Q: How does a binder grip an exposed strand, where backbone groups need hydrogen-bond partners and greasy side chains sit among charged ones? That is the problem at this site on a HIT family protein from Burkholderiales.

The target: MGQLDTSRQASCELCVTEGGQPVVRTLKLRVIRVLDADHPGFYRVIWNDHAAEFTDLPTADRVHLMEVVAKVESLVREHLQPTKVNLASLGNVVPHLHWHVIARYADDKHFPQPIWGTAQRDGANPAQAVSDALPDLDRAIAEAVAHLRT

The starting minibinder: QNFDGFVFPFVILSEEEFEEIKEEIEKSLDKGIPVIAVLVRIKESDPAYKKIKKFAEKMQKKYGKGAISLYLVN

This is the structural model for those sequences.
Amino acid sequence: MGQLDTSRQASCELCVTEGGQPVVRTLKLRVIRVLDADHPGFYRVIWNDHAAEFTDLPTADRVHLMEVVAKVESLVREHLQPTKVNLASLGNVVPHLHWHVIARYADDKHFPQPIWGTAQRDGANPAQAVSDALPDLDRAIAEAVAHLRT
Amino acid sequence: QNFDGFVFPFVILSEEEFEEIKEEIEKSLDKGIPVIAVLVRIKESDPAYKKIKKFAEKMQKKYGKGAISLYLVN
Repeated sequence: MGQLDTSRQASCELCVTEGGQPVVRTLKLRVIRVLDADHPGFYRVIWNDHAAEFTDLPTADRVHLMEVVAKVESLVREHLQPTKVNLASLGNVVPHLHWHVIARYADDKHFPQPIWGTAQRDGANPAQAVSDALPDLDRAIAEAVAHLRT
Repeated sequence: QNFDGFVFPFVILSEEEFEEIKEEIEKSLDKGIPVIAVLVRIKESDPAYKKIKKFAEKMQKKYGKGAISLYLVN
């Protein structure tokens, strides 16, 4: 039972579903990959308990969450060699704490706009090499998270 | 949401964490998603390991031999 059960909300999609293709779960958080054809290196680090805002977490949990976000970014850079990585915690649509980690390429559909902004190009197709690297990247993320403390 | 070939890693640092997360493991198995329990700094000689192994055997009987496996890390 514990605090996680009392903090979860049945109407919140991220409380009741994984939120995408699972990569790894710990007691406090999980990493998933978003299946987006235009942006194949797109991850979310999702706090398991329902927390609306980053500062609702105790300091140690904030540090842990950002350590995971940083590790995911580092591995995305290593495996996918993007032009940039975007980090964002939004939550207007789903007000449940999660951080996006998104590989960006100068020629991707939306560059230099956010992926939620106006498309800049039609017919962009991400390189097959990016999609091919995802299984190894997912495994590397799971291993790295397993070595981090909650 | 079919994760054919995927095995979902659950990270477990202690007996206490195991007791809190085991329901989430069962939810994953109910959805047909196999689990790998990644036991971090838990030795085979620890009582925690024996408890987690017994749980895994119970889940294997309920969901099939391939449903859950254990992986020890340092």

A: Variants can show what suits it, each compared with the incumbent, the best design so far. All structures and binding changes here come from computed predictions of the interface, not from measurements.

Q: Binder E24, in the first helix, forms a salt bridge with target R8. What would you anticipate from E24F?

A: Essentially no change in predicted binding. The phenylalanine cannot be placed reliably, but the tie suggests that the salt bridge is dispensable.

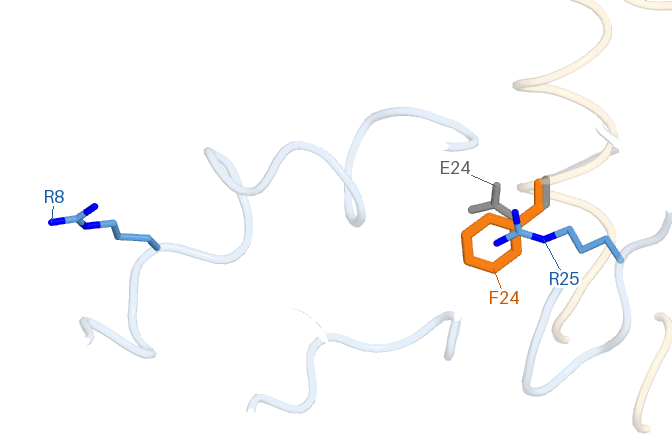
E24F beside target R8 and R25, with the old side chain gray, the new one orange and target residues blue. In every panel, a dashed line is a polar contact in that particular model; only those that persist from model to model count as bonds in the text.

Q: On the binder's first strand, V11 pairs with the backbone of target R25 and touches T26 and A146. Binder E17, in the first helix, meets target L27. Which way does binding move with V11Y and E17Y?

A: Downward, in the prediction. The new geometry is uncertain. Tyrosine may be too bulky for the valine's place, though either mutation could be responsible.

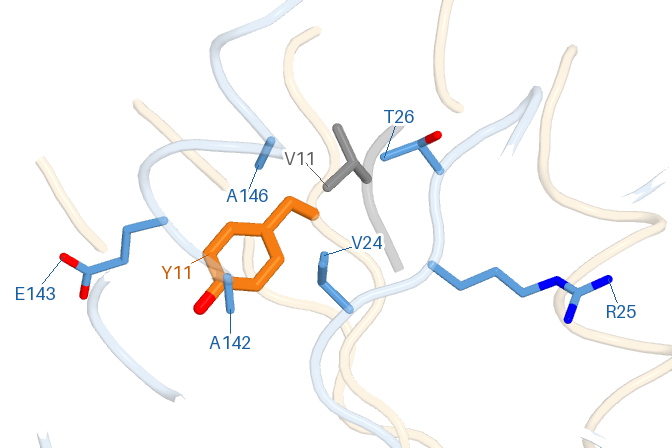
V11Y with target residues including R25, T26 and A146.

Q: Binder I21, in the same helix, only grazes target R25, T26 and L27. What happens with I21L?

A: Predicted binding increases, and this becomes the incumbent. L21 rests against target L27, while binder F3 loses contact with target Q21 and P22. Leucine branches farther from the backbone, which may help it reach its hydrophobic partner.

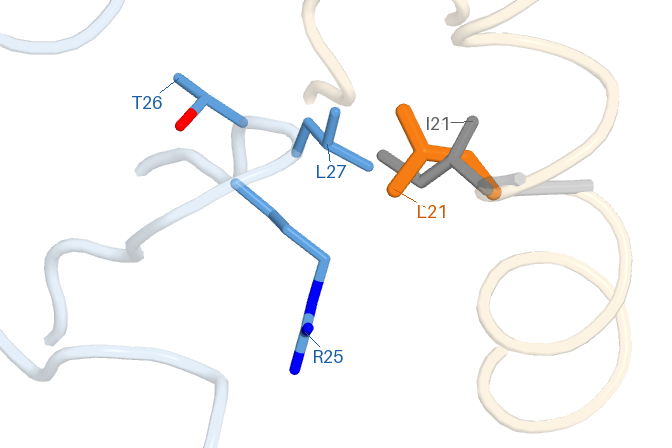
I21L beside target R25, T26 and L27.

Q: Binder F8, on the first strand, lies against target E18, P22, V24 and R25. Binder V73, on the third, touches target H147. Is F8D with V73K better, worse or a tie?

A: Far worse, as modelled, with no dependable structure. Both mutations put charge in place of a hydrophobic contact, and aspartate might also repel target E18.

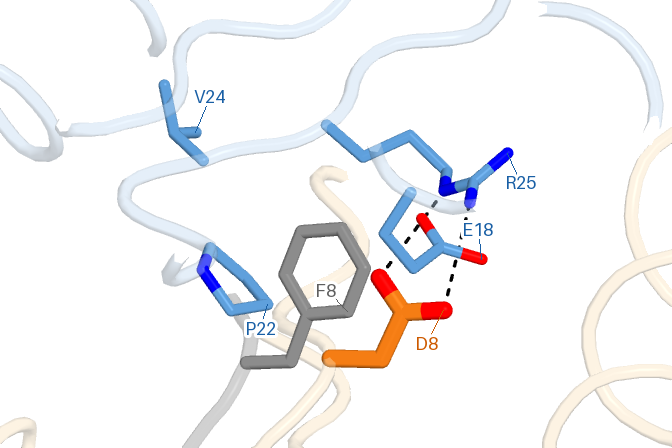
F8D among target E18, P22, V24 and R25.

Q: F8Y alters that same ring, and V40D replaces a second-strand binder residue that brushes target A146. Tighter or looser together?

A: Neither, by the prediction, so the incumbent stays. Y8 keeps the ring's contacts and adds a hydrogen bond to target E18, D40 remains peripheral, and binder F3 regains its contacts. Preserving the ring probably preserves the fit.

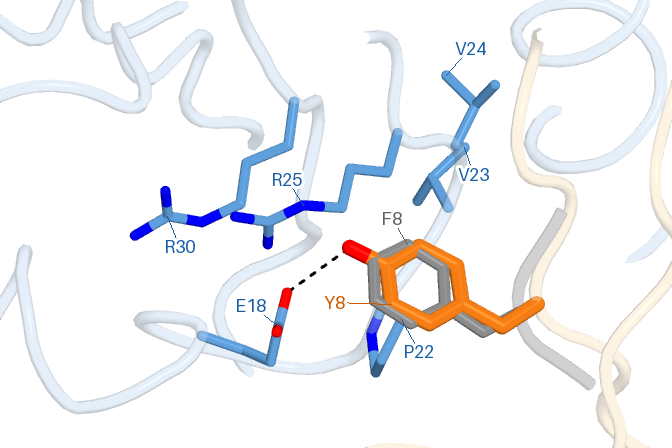
F8Y with target residues including E18, P22, V24 and R25.

Q: Binder loop residue F6 skims target Q21 and P22. Binder P9, on the first strand, touches target V23, V24 and A142 and pairs with the R25 backbone. What's the verdict on F6P with P9Y?

A: Very favourable: predicted binding improves greatly, and both are carried forward. P6 settles against target Q21. Y9 retains the V24, A142 and R25 interactions and adds a backbone hydrogen bond with V23. Proline lacks an amide hydrogen, so replacing it plausibly extends the strand pairing, although neither mutation is tested alone.

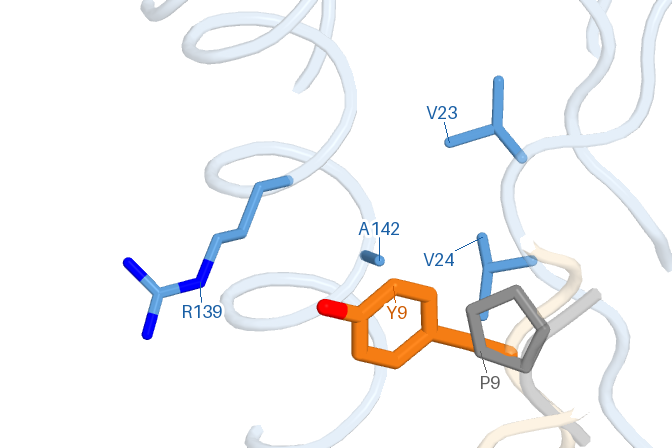
P9Y near target V23, V24, R139 and A142.

Q: Next along the binder strand, F10 leans on target R25, and V11 meets R25, T26 and A146. What would you expect from F10A with V11K?

A: A steep predicted decline. No trustworthy pose emerges, but losing the ring and forcing a charge into the valine's place could both hurt.

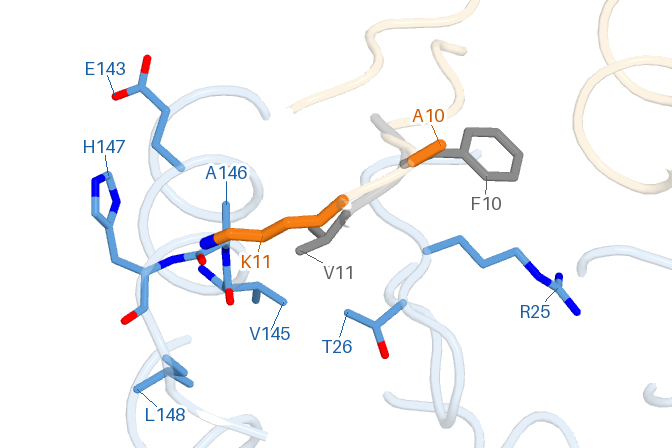
V11K and F10A laid onto the earlier design's pose, near target R25, T26 and A146.

Q: Binder loop residue F3 has no lasting target contact in the incumbent. Where does F3I send binding?

A: Nowhere; the prediction stays flat. Isoleucine finds no steady partner either, so this side chain probably contributes little.

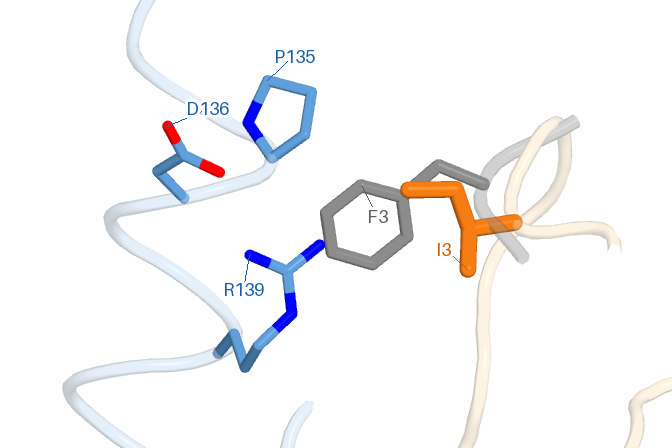
F3I with target P135, D136 and R139.

Q: F18 and D30, in the binder's first helix, also lack steady target contacts. Suppose F18L and D30E go in together?

A: Computed binding stays put. Neither new residue engages the target, and binder L21 loses a contact with target T26 at no apparent cost.

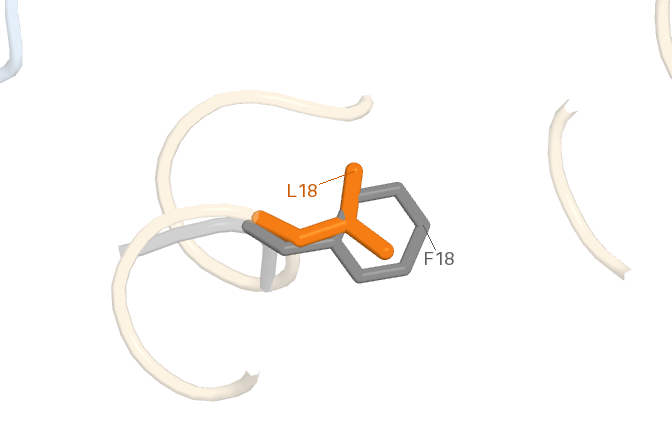
F18L, with no target residue close enough to draw.

Q: Binder F8 now touches target E18 and P22 through R25, while V40 hardly reaches target A146. How would you tag F8R with V40W: better, worse or tie?

A: Far worse in the prediction, with the new contacts unresolved. Arginine may suit the hydrophobic patch poorly and repel target R25, though the bulky tryptophan could share the blame.

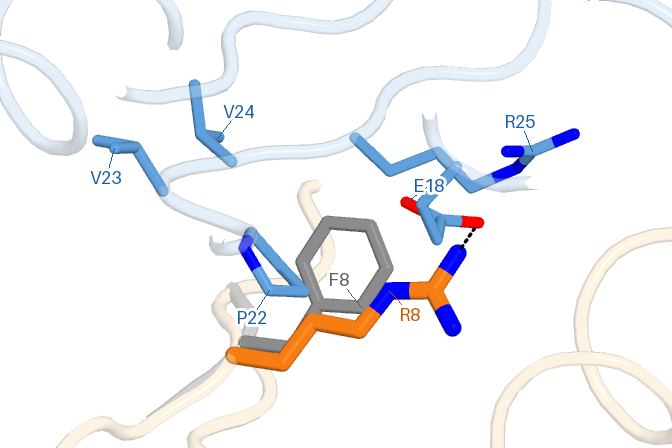
F8R among target E18, P22, V23, V24 and R25.

Q: Binder E17 rests against target L27. Tighter or looser after E17M alone?

A: Much looser, as predicted. M17 still touches L27, binder E24 gains a salt bridge with target R8, and binder L21 leaves target T26, as it also does in a neutral variant. These contacts do not explain so large a drop.

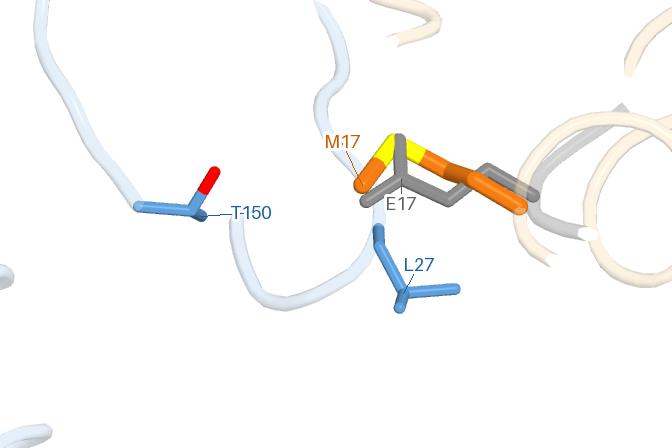
E17M near target L27 and T150.

Q: What's the verdict on F8L, which replaces the binder's ring over target E18 and P22 through R25?

A: Unfavourable, with far weaker predicted binding. L8 keeps P22, V23 and V24 but misses E18 and R25. This single mutation suggests that hydrophobicity is not enough, and that the patch needs the breadth of an aromatic ring.

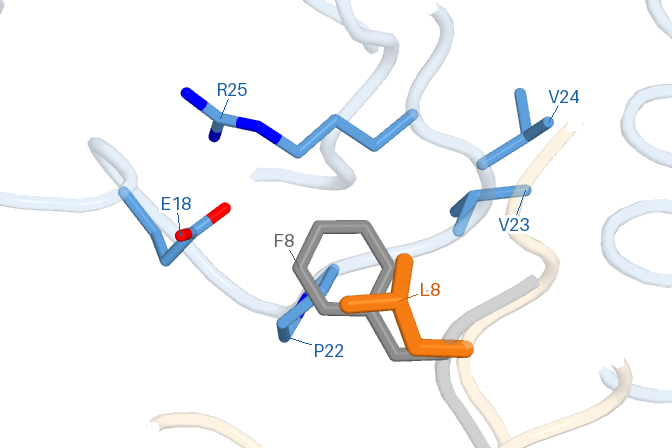
F8L among target E18, P22, V23, V24 and R25.

Q: What would you anticipate from F3V, at the binder's unengaged loop position, together with F8K over that same patch?

A: A large decline in modelled binding, without a reliable pose. Since position 3 tolerates isoleucine and position 8 suffers with leucine, losing the F8 ring is the likelier cause.

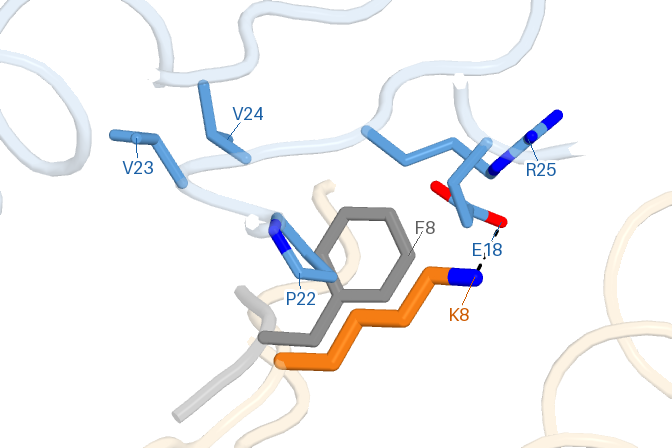
F8K among target E18, P22, V23, V24 and R25.

Q: Binder F10 lies against target R25. Which direction does binding take with F10Q?

A: Downward, by the prediction. Q10 still touches R25 and hydrogen-bonds to both its side chain and its backbone, while a few contacts shift elsewhere. Such bonds compete with water and may not repay the loss of a flat ring against arginine.

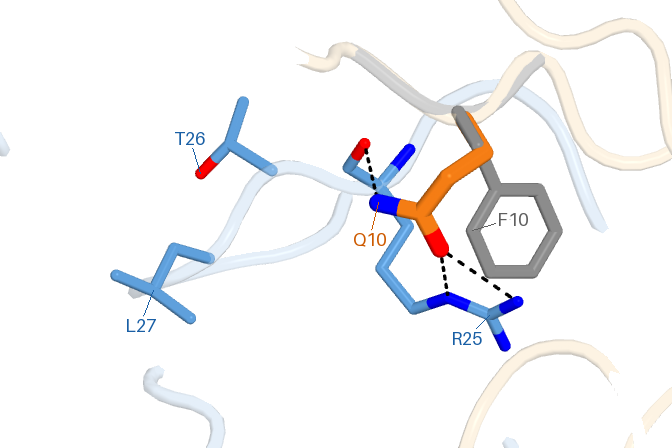
F10Q beside target R25, T26 and L27.

Q: Binder loop residue V7 just grazes target P22 and V23. What happens if V7W comes with F10I, replacing the ring on target R25?

A: Predicted binding decreases sharply. W7 remains marginal, and I10 scarcely reaches R25. The weakened contact at position 10 is a plausible cause, though it is not isolated.

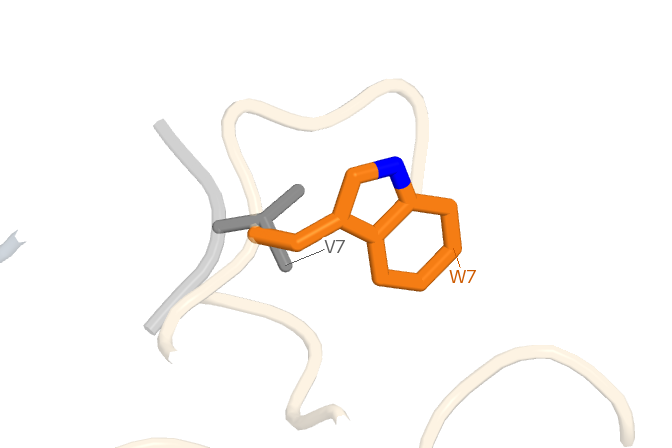
V7W, with no target residue near enough to show.

Q: V7P changes that same marginal position, and Y71K changes a third-strand binder residue with no steady target contact. Better, worse or tie for the pair?

A: Better, as computed, making a new incumbent. K71 forms a salt bridge with target E143, while P7 still only brushes P22 and V23. Binder E24 regains target R8, and binder P6 loses target Q21. The new charge pair may help, as may a stiffer loop.

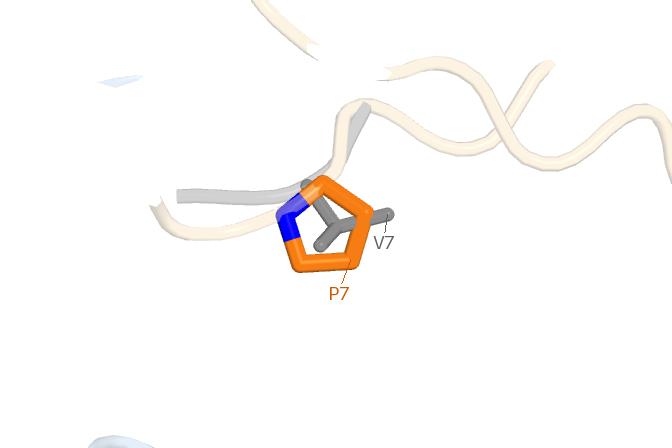
V7P, with no target residue within drawing range.

Q: Binder F10 touches target R25, and binder V38, on the second strand, touches target A146. What's the verdict on F10W with V38W?

A: Strongly unfavourable for predicted binding. W10 keeps R25, W38 spreads over A142, E143 and A146, and binder Y9 reaches target R139. However, binder L21 and E24 stop packing against target T26 and R25, respectively. The larger rings may shift the fit, but their effects cannot be separated.

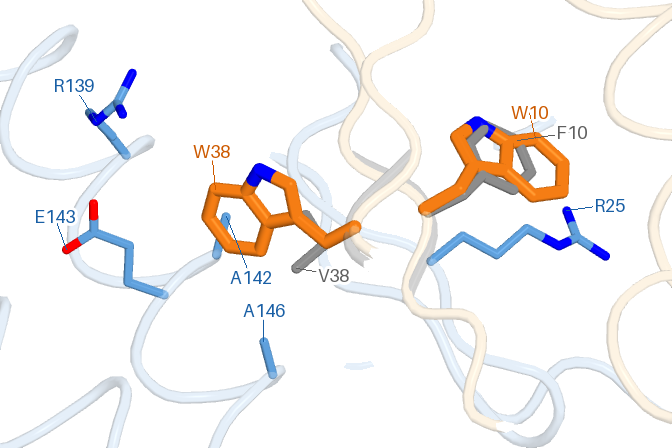
V38W and F10W with target R25, R139, A142, E143 and A146.

Q: Which design comes out best overall?

A: The one carrying F6P, V7P, P9Y, I21L and Y71K. It is predicted to bind far better than the start, with a confidently modelled interface.

Its sequence: QNFDGPPFYFVILSEEEFEELKEEIEKSLDKGIPVIAVLVRIKESDPAYKKIKKFAEKMQKKYGKGAISLKLVN

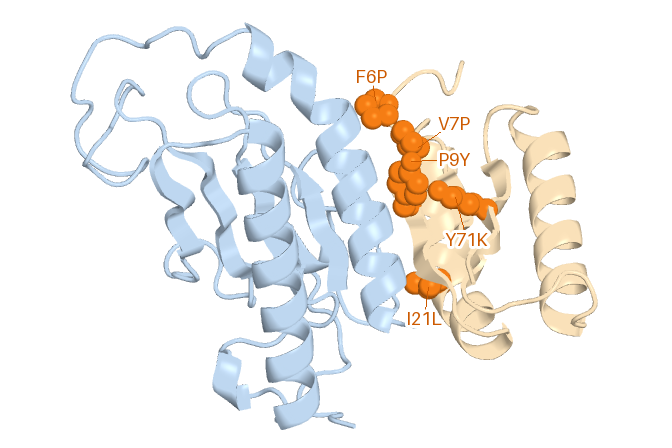
The final complex, with the target pale blue, the binder pale orange and side chains that differ from the start as orange spheres.

Q: So what does this target want from a binder?

A: The predictions favor a strand that pairs with the backbone of target V23 and R25 through binder positions 9 and 11. They prefer phenylalanine at 8, with tyrosine apparently tolerated, a residue with a free backbone amide such as tyrosine at 9, phenylalanine at 10 and probably compact valine at 11. Around that strand, they favor binder L21 and E17 against target L27 and, on the evidence of paired mutations, prolines at 6 and 7 and a lysine at 71 facing target E143.

They disfavor charged or aliphatic replacements at binder position 8, losing the ring at 10, methionine at 17, and tryptophans at 10 and 38 together. Extra hydrogen bonds or bulk do not by themselves bring a predicted gain.